# Mutating a nanobody against a metal-dependent hydrolase

A tyrosine sits just past the end of a helix in the target, a metal-dependent hydrolase. In the starting design, the nanobody's framework and all three binding loops (CDR1, CDR2 and CDR3) touch it.

Target: MNARGHFLVGAATGIALSLTKQLIQKELYPAREFDFGECATYALVGGGMALVPDLLEPSLRNPNHRQFCHSVVFGGLVLYACCGKHTHSLPVAARDLLAVGAMAYCSHLSVDALTPRSIRFC

Starting nanobody: QVQLQESGGGLVQPGGSLRLSCAASGSSSRYDDMGWYRQAPGKQRELVAAIDYDGTAYYADSVKGRFTISRDNAKNTVYLQMNSLKPEDTAVYYCTALRVFALEFYWGQGTQVTVSS

Co-folded model of the target and the binder:
Amino acid sequence: MNARGHFLVGAATGIALSLTKQLIQKELYPAREFDFGECATYALVGGGMALVPDLLEPSLRNPNHRQFCHSVVFGGLVLYACCGKHTHSLPVAARDLLAVGAMAYCSHLSVDALTPRSIRFC
Amino acid sequence: QVQLQESGGGLVQPGGSLRLSCAASGSSSRYDDMGWYRQAPGKQRELVAAIDYDGTAYYADSVKGRFTISRDNAKNTVYLQMNSLKPEDTAVYYCTALRVFALEFYWGQGTQVTVSS
């Protein structure tokens, strides 16, 4: 998938996370109003972060460019770094954007896992 | 383990005021939303007020203009200033806290508020 495709999938990931979050918030706090600005912010962060794996490991002149930064192990490291217990005390906006970015990064790896070459375990 | 500790309830005459406080302890986690529910005898629990991390407040129609919710993020504490109290405000008030992406929703033990002559 090209850069535009990964951006769109990452942006959709961000939107889905914002919508899911706000639906839970509305269910538990019915007086809440929907925040469209959050949706837009999550879309931009998600789209941008979905491009990062290919920025780290460009595909030029190497058909097996999907190395460690495209691996299942590295995807797990990104999720731990962004969503692990050490992030729980961060300001909520920062913590939640880290989660959006990590999920968008992993959306790139998931789309690549559906290709014939897939992704390596490590 | 997270515990929500309410304080500030009691008996007050109609037209009076109370300030409820609720501190979250047992974790350094920051919460997306904190809020107050109440339950009068024989009635369903109802939302009173909620406040997000950025300080945007939301109120039930029955308390708008009389109650003010606020929070101190550094102390993981939420407050409810209740003014112009009416007998129909008599209920047990429960503090709540939500961590959305962890799917964690906590309730306090409740504090009794009684508005009576």
């Amino acid at each position: 998938m090209n850069a535009r495709g990964h951006f769109l999938v990452g942006a959709a990931t961000g939107i889905a996370l914002s919508l899911t979050k706000q639906l839970i918030q509305k269910e538990l706090y019915p007086a809440r109003e929907f925040d469209f600005g959050e949706c837009a912010t999550y879309a931009l962060v998600g789209g941008g972060m979905a491009l990062v794996p290919d920025l780290l490991e460009p595909s030029l002149r190497n058909p097996n460019h999907r190395q460690f930064c495209h691996s299942v192990v590295f995807g797990g490291l990104v999720l731990y770094a962004c969503c692990g217990k050490h992030t729980h005390s961060l300001p909520v906006a920062a913590r939640d954007l880290l989660a959006v970015g990590a999920m968008a990064y992993c959306s790139h790896l998931s789309v690549d896992a559906l290709t014939p070459r897939s992704i390596r375990f490590c | 383990q997270v515990q929500l500790q309410e304080s500030g309830g009691g008996l007050v005459q109609p037209g009076g005021s109370l300030r409820l406080s609720c501190a979250a302890s047992g974790s350094s986690s920051r919460y997306d939303d904190m809020g107050w529910y109440r339950q009068a005898p024989g009635k369903q629990r109802e939302l009173v007020a909620a406040i997000d991390y950025d300080g945007t407040a939301y109120y039930a129609d029955s308390v708008k203009g009389r109650f003010t919710i606020s929070r101190d993020n550094a102390k993981n504490t939420v407050y409810l200033q209740m003014n112009s109290l009416k007998p129909e405000d008599t209920a047990v008030y429960y503090c709540t806290a939500l961590r959305v992406f962890a799917l964690e929703f906590y309730w306090g033990q409740g504090t009794q508020v009684t508005v009576s002559s």

All structures and outcomes here come from computer prediction, not from an assay. Each design mutates the parent, the best nanobody so far, and is compared with it. Residues are numbered sequentially along each chain, not by an antibody scheme.

1. Q: Asp33 in CDR1 hydrogen-bonds to target Gln25, rests against Tyr29 and forms a salt bridge with Arg32. Should we worry that Asp33Thr will wreck binding? A: No, it is predicted to enhance it, and this design becomes the parent. Threonine keeps the hydrogen bond and the Tyr29 contact, while binder Asp52 now meets target Arg32, perhaps making up for the lost bridge.

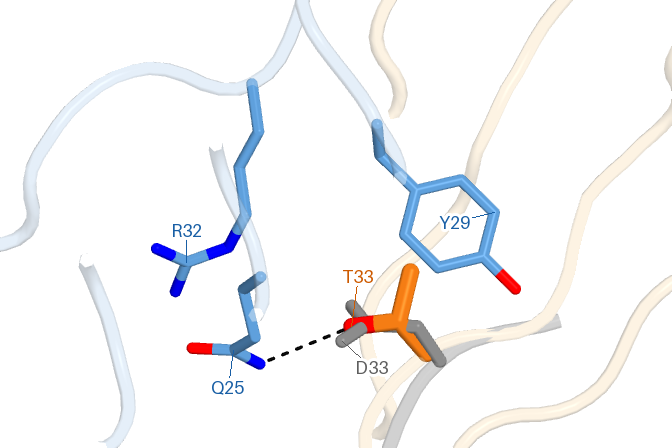
Asp33Thr, with the old side chain gray, the new one orange, and target Gln25, Tyr29 and Arg32 blue. Each close-up shows one of several predicted models, with close polar atoms joined by dashes; the text follows the consensus of the predictions, so the two can differ.

2. Q: Tyr59 in CDR2 grazes target Ala31. In CDR3, Arg99 hydrogen-bonds to target His88 near the positive Arg95, and Phe105 covers target Leu28 and Tyr29. After Tyr59Asn, Arg99His and Phe105Met, how well does the nanobody bind? A: Better than before, by prediction, so all three carry forward. His99 packs against target His88 and hydrogen-bonds to Arg95, while the other two positions keep their contacts. Less charge repulsion may help, but no single mutation can take the credit.

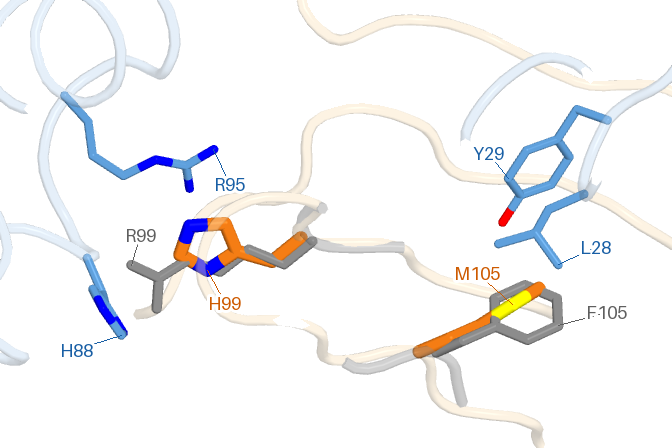
Arg99His and Phe105Met with target Leu28, Tyr29, His88 and Arg95.

3. Q: Ser28 in CDR1 skims target His88 and Ser89, Ala50 in CDR2 touches target Tyr29, and Val100 in CDR3 lies on target Lys21, Ile24 and Gln25. Is combining Ser28His, Ala50Ser and Val100Tyr a downgrade? A: Yes, a predicted downgrade, so the parent stays. His28 and Ser50 keep the old contacts, but Tyr100 trades target Gln25 for Thr20, and binder Phe101 loses target Lys21. The larger ring may crowd this helix, though its effect is not isolated.

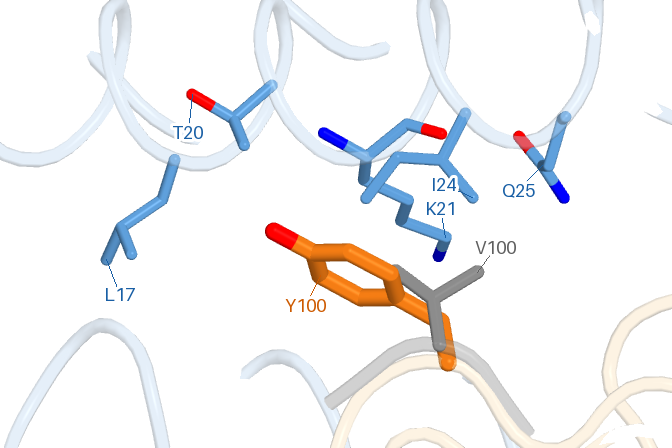
Val100Tyr with target Leu17, Thr20, Lys21, Ile24 and Gln25.

4. Q: Tyr58 in CDR2 lies along target Ala31, Arg32 and Glu33. Does binding go down after Tyr58Arg? A: Yes, it is predicted to fall sharply. No reliable bound arrangement emerges, so new contacts cannot be read. Replacing a flat ring with a positive charge beside target Arg32 is a plausible cause.

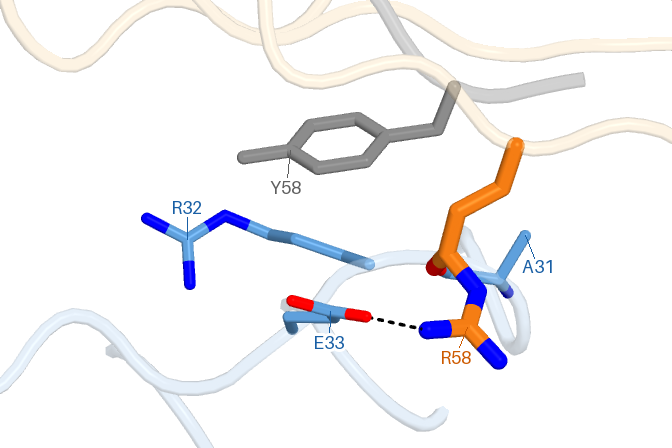
Tyr58Arg with target Ala31, Arg32 and Glu33.

5. Q: Tyr31 in CDR1 only brushes target Val92 and Arg95. Is the nanobody improved by Tyr31Gly? A: It appears not; modelled binding worsens greatly. Binder Ser28 gains contacts with target His88 and Ser89, but binder Arg30 loses its backbone hydrogen bonds to target His88 and Arg95. Flexible glycine probably lets CDR1 slip out of shape.

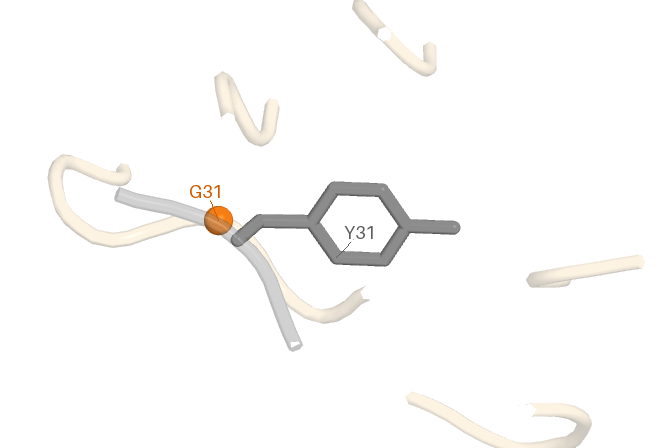
Tyr31Gly, with no target residue near enough to draw.

6. Q: Tyr53 in CDR2 covers target Pro91 and Val92. In CDR3, Leu98 meets target Gln25, Leu28 and Tyr29, and Val100 sits on the helix around target Ile24. Should we fear for binding with Tyr53Ile, Leu98Ala and Val100Pro? A: Yes, it is predicted to worsen severely. Pro100 retains valine's contacts, but Ile53 finds no lasting partner, Ala98 reaches only target Tyr29, and binder Arg30 loses its backbone bonds. The smaller side chains probably leave too much surface uncovered.

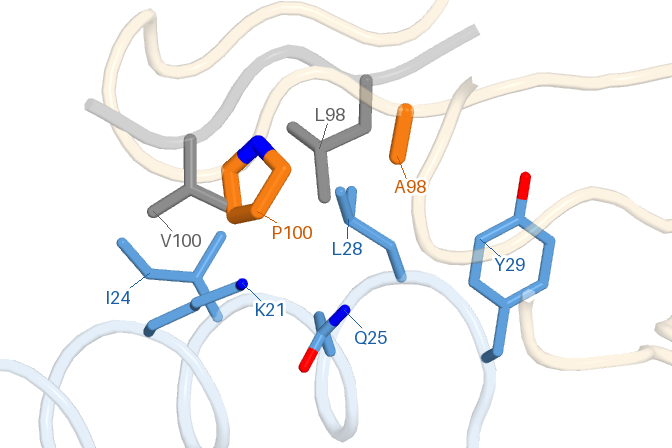
Val100Pro and Leu98Ala with target Lys21, Ile24, Gln25, Leu28 and Tyr29.

7. Q: Binder Arg30 touches target Ser89 and bonds through its backbone to His88 and Arg95. Binder Tyr53 covers target Pro91 and Val92, and binder Leu98 meets target Gln25, Leu28 and Tyr29. How does binding fare after Arg30Pro, Tyr53Asn and Leu98Met? A: Less well, the prediction suggests. Met98 adds target Ile24, but Asn53 loses target Pro91 and Pro30 makes neither backbone bond. Proline, which is rigid and lacks an amide hydrogen, may be partly responsible.

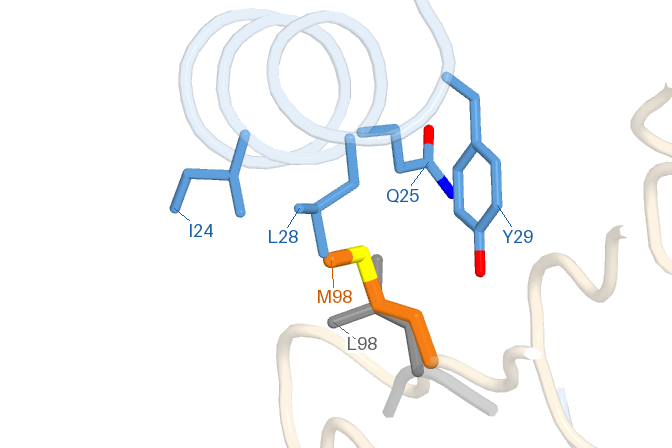
Leu98Met with target Ile24, Gln25, Leu28 and Tyr29.

8. Q: Binder Tyr53 spans target Pro91 and Val92. Should Tyr53Leu alone count as a downgrade? A: Yes, it is computed to be one. Leucine reaches only Val92, and binder Arg30 loses its backbone bonds, although binder His99 gains a hydrogen bond to target Asp96. Aromatic rings stack well on proline, which may be what leucine cannot reproduce.

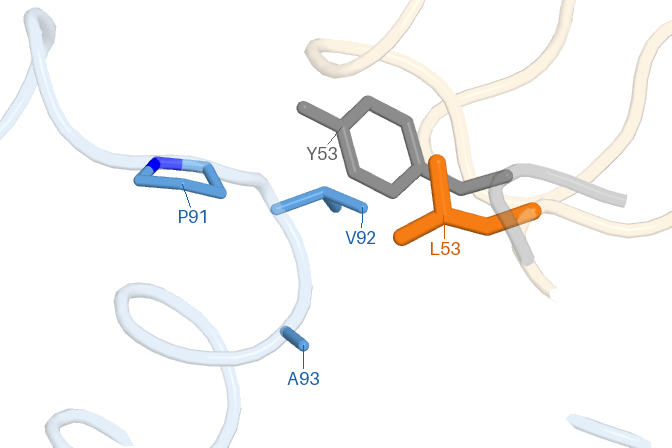
Tyr53Leu with target Pro91, Val92 and Ala93.

9. Q: In CDR1, Ser29 lightly contacts target His88, as Gly35 does target Tyr29. Phe101 in CDR3 nestles among target Leu17, Lys21, Asp96 and Ala99. Does binding drop after Ser29Asn, Gly35Tyr and Phe101Leu? A: Yes, the predicted drop is large. The modelled complex is too uncertain to show why, though there may be no room for tyrosine where glycine sits.

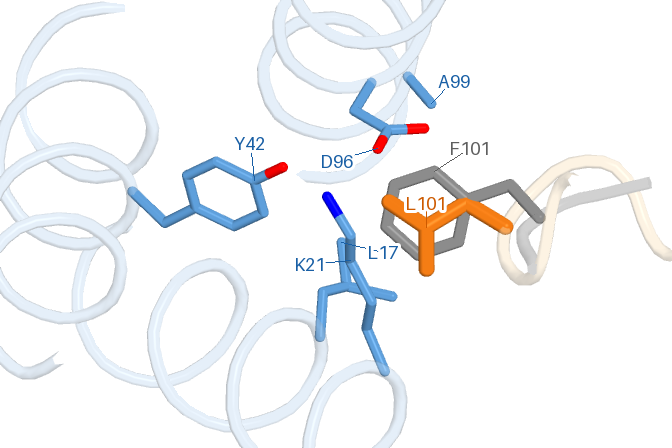
Phe101Leu with target Leu17, Lys21, Tyr42, Asp96 and Ala99.

10. Q: Binder Arg30 and His99 both engage target His88 and Arg95, while binder Tyr58 lines target Ala31 through Glu33. Do Arg30Ser, Tyr58Phe and His99Arg improve the nanobody? A: It appears not; predicted binding is about the same, and the parent stays. Ser30 keeps the backbone bonds and adds hydrogen bonds to target Ser89 and Leu90. Phe58 packs as tyrosine does, and Arg99 again bonds to target His88. The essential contacts seem preserved, although gains and losses could cancel.

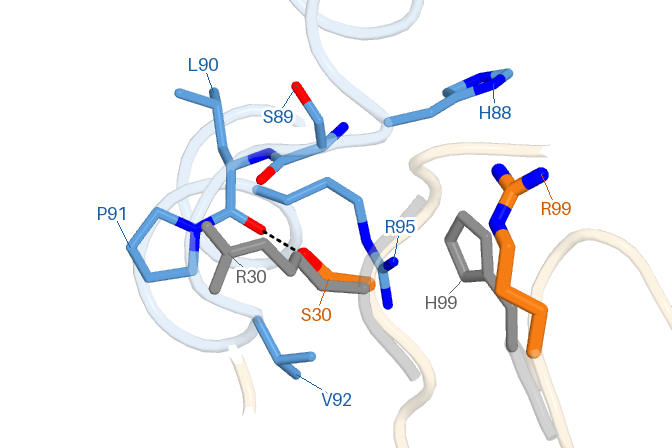
Arg30Ser and His99Arg with target His88 through Val92 and Arg95.

11. Q: The ring of binder Tyr58 rests on target Ala31, Arg32 and Glu33. Is Tyr58Asp cause for concern? A: Yes, binding is predicted to worsen. Aspartate still touches Ala31 and Arg32 but brings its negative charge close to Glu33, and binder Arg30 loses its backbone bonds. This stretch seems to prefer a neutral ring to either charge.

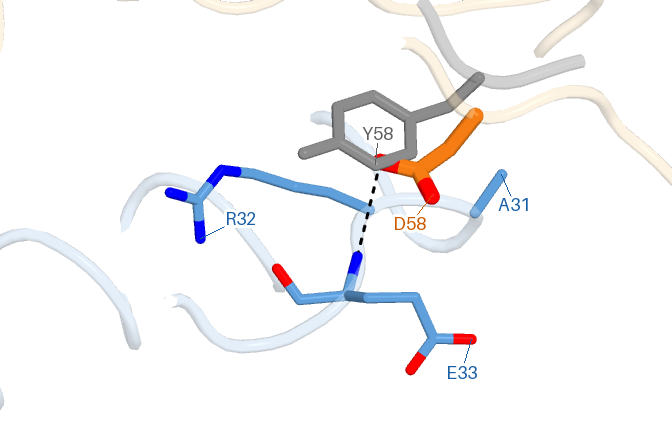
Tyr58Asp with target Ala31, Arg32 and Glu33.

12. Q: Binder Phe101 contacts target Leu17, Lys21, Asp96 and Ala99. After Phe101Leu alone, how well does the nanobody bind? A: Less well than before, by computation. Leucine loses Leu17 and Ala99, probably because it is too small to fill the space. The larger loss in design 9 suggests that at least one other mutation there adds harm.

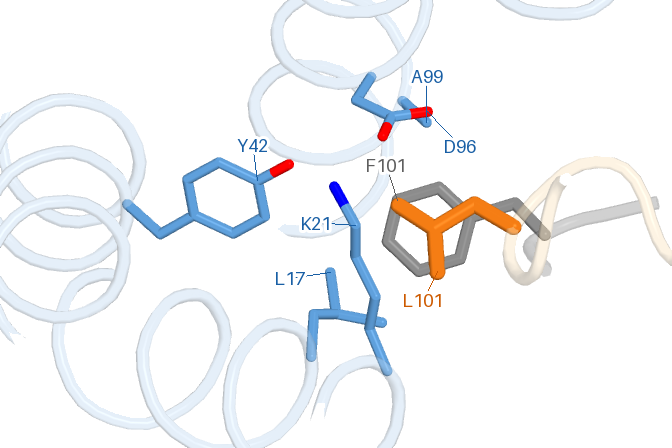
Phe101Leu beside target Leu17, Lys21, Tyr42, Asp96 and Ala99.

13. Q: Binder Ser28 skims target His88 and Ser89, binder Tyr31 brushes target Val92 and Arg95, and Thr96 in CDR3 hydrogen-bonds to target Tyr29. Is the design with Ser28Gly, Tyr31Ile and Thr96Asp a step down? A: Yes, a predicted step down. The contacts hardly change and do not explain it; even the bond to Tyr29 survives. A looser CDR1 or a partly buried charge could contribute.

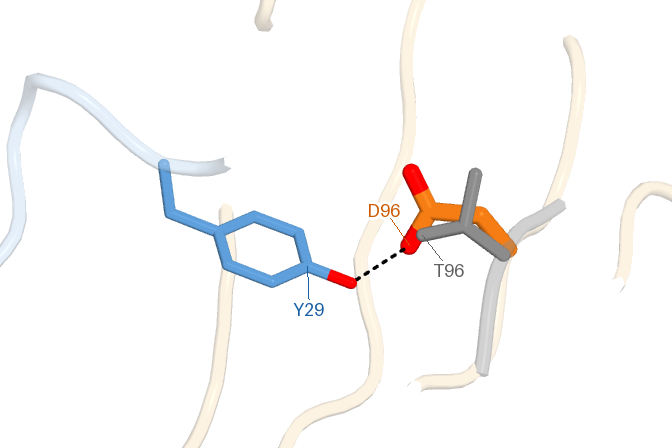
Thr96Asp with target Tyr29.

14. Q: Binder Phe101 links target Leu17 and Lys21 on one helix with Asp96 and Ala99 on another. Does Phe101Asp lower binding? A: Yes, it is expected to fall steeply. Aspartate forms a salt bridge with target Arg95, but the ring's packing disappears, as do binder Arg30's backbone bonds. A charge pair apparently cannot replace nonpolar bulk here.

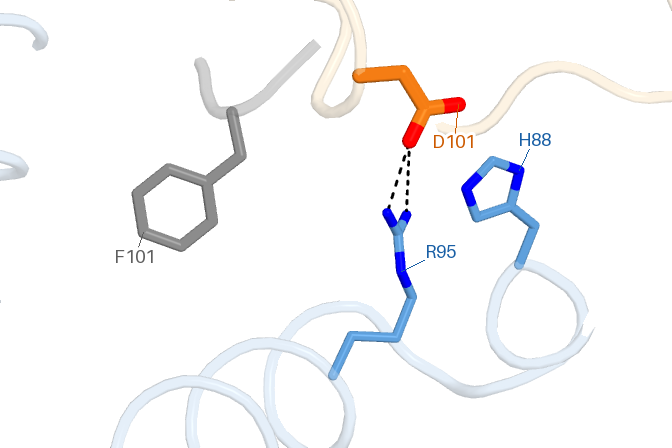
Phe101Asp, with the old binder laid onto the new pose, beside target His88 and Arg95.

15. Q: Binder Thr33 and Ala50 both touch target Tyr29. Thr33 also hydrogen-bonds to target Gln25, and binder His99 to target Arg95. Is the nanobody improved by Thr33Leu, Ala50His and His99Asp? A: It appears not; predicted binding is far weaker. The nanobody finds no dependable placement, leaving the cause open. Larger side chains at binder positions 33 and 50 may crowd target Tyr29.

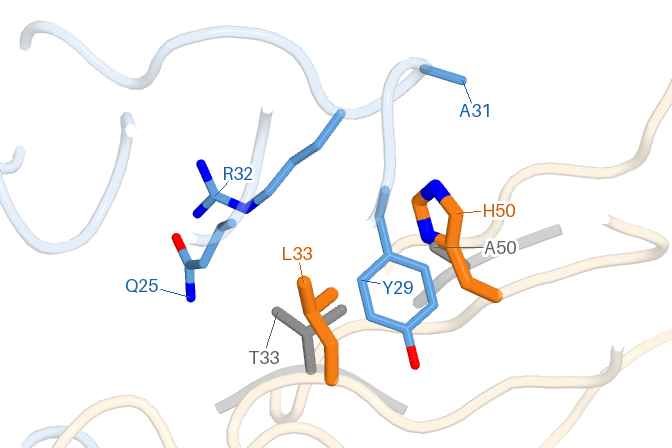
Thr33Leu and Ala50His with target Gln25, Tyr29, Ala31 and Arg32.

16. Q: Binder Tyr53 lies over target Pro91 and Val92. Should we worry about Tyr53Met? A: Yes, binding is predicted to weaken. Like leucine, methionine keeps only Val92, and binder Arg30 loses its backbone bond to target His88. Hydrophobicity without a ring again seems insufficient.

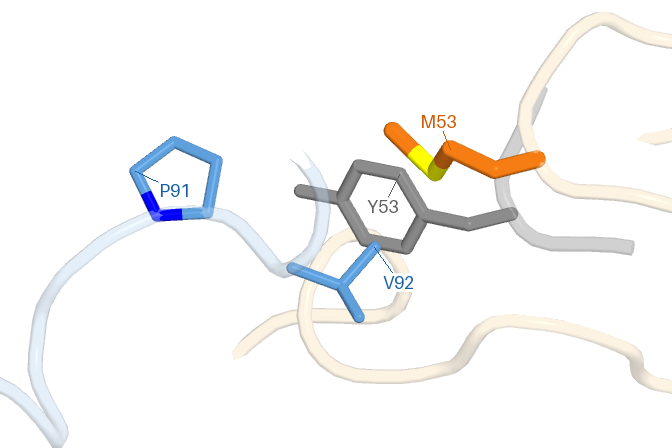
Tyr53Met with target Pro91 and Val92.

The best overall is design 2, which carries Asp33Thr, Tyr59Asn, Arg99His and Phe105Met. It is predicted to bind better than the starting nanobody, and its interface is modelled with confidence.

Final nanobody: QVQLQESGGGLVQPGGSLRLSCAASGSSSRYDTMGWYRQAPGKQRELVAAIDYDGTAYNADSVKGRFTISRDNAKNTVYLQMNSLKPEDTAVYYCTALHVFALEMYWGQGTQVTVSS

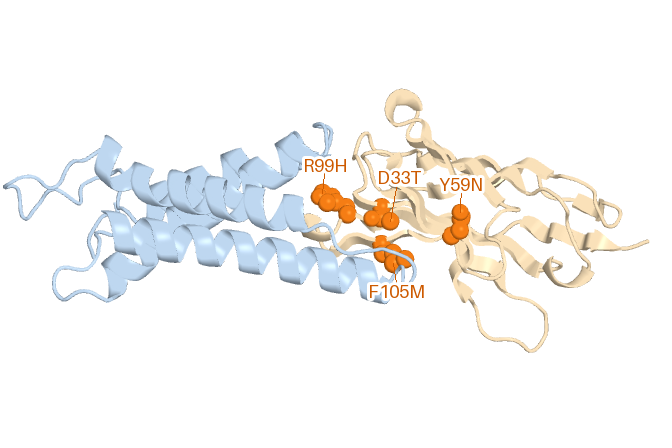
The final complex, with the target pale blue, the binder pale orange and side chains that differ from the start as orange spheres.

The predictions favor a binder that surrounds target Tyr29 with compact residues (Thr33, Ala50, Thr96) and larger nonpolar ones (Leu47, Leu98, Met105). Threonine in place of aspartate at binder position 33 is the only gain traced to a single mutation. Aromatic rings are favored at binder position 53, over target Pro91 and Val92; at 58, along target Ala31 through Glu33; and at 101, between target Leu17 and Ala99.

On the polar side, the favored design pairs binder Asp32 with target Lys21 and Arg95, and binder Asp52 with target Arg32, though neither aspartate is varied here. Binder position 30 appears to work mainly through its backbone bonds to target His88 and Arg95, and histidine or arginine at binder position 99 can meet the same patch. In the binder, the predictions argue against glycine at 31, either charge at 58, aspartate at 101, and aliphatic replacements for the rings at 53 and 101. Proline at 30 and added bulk at 33, 35, 50 or 100 are also suspect, but appear only in combination with other mutations.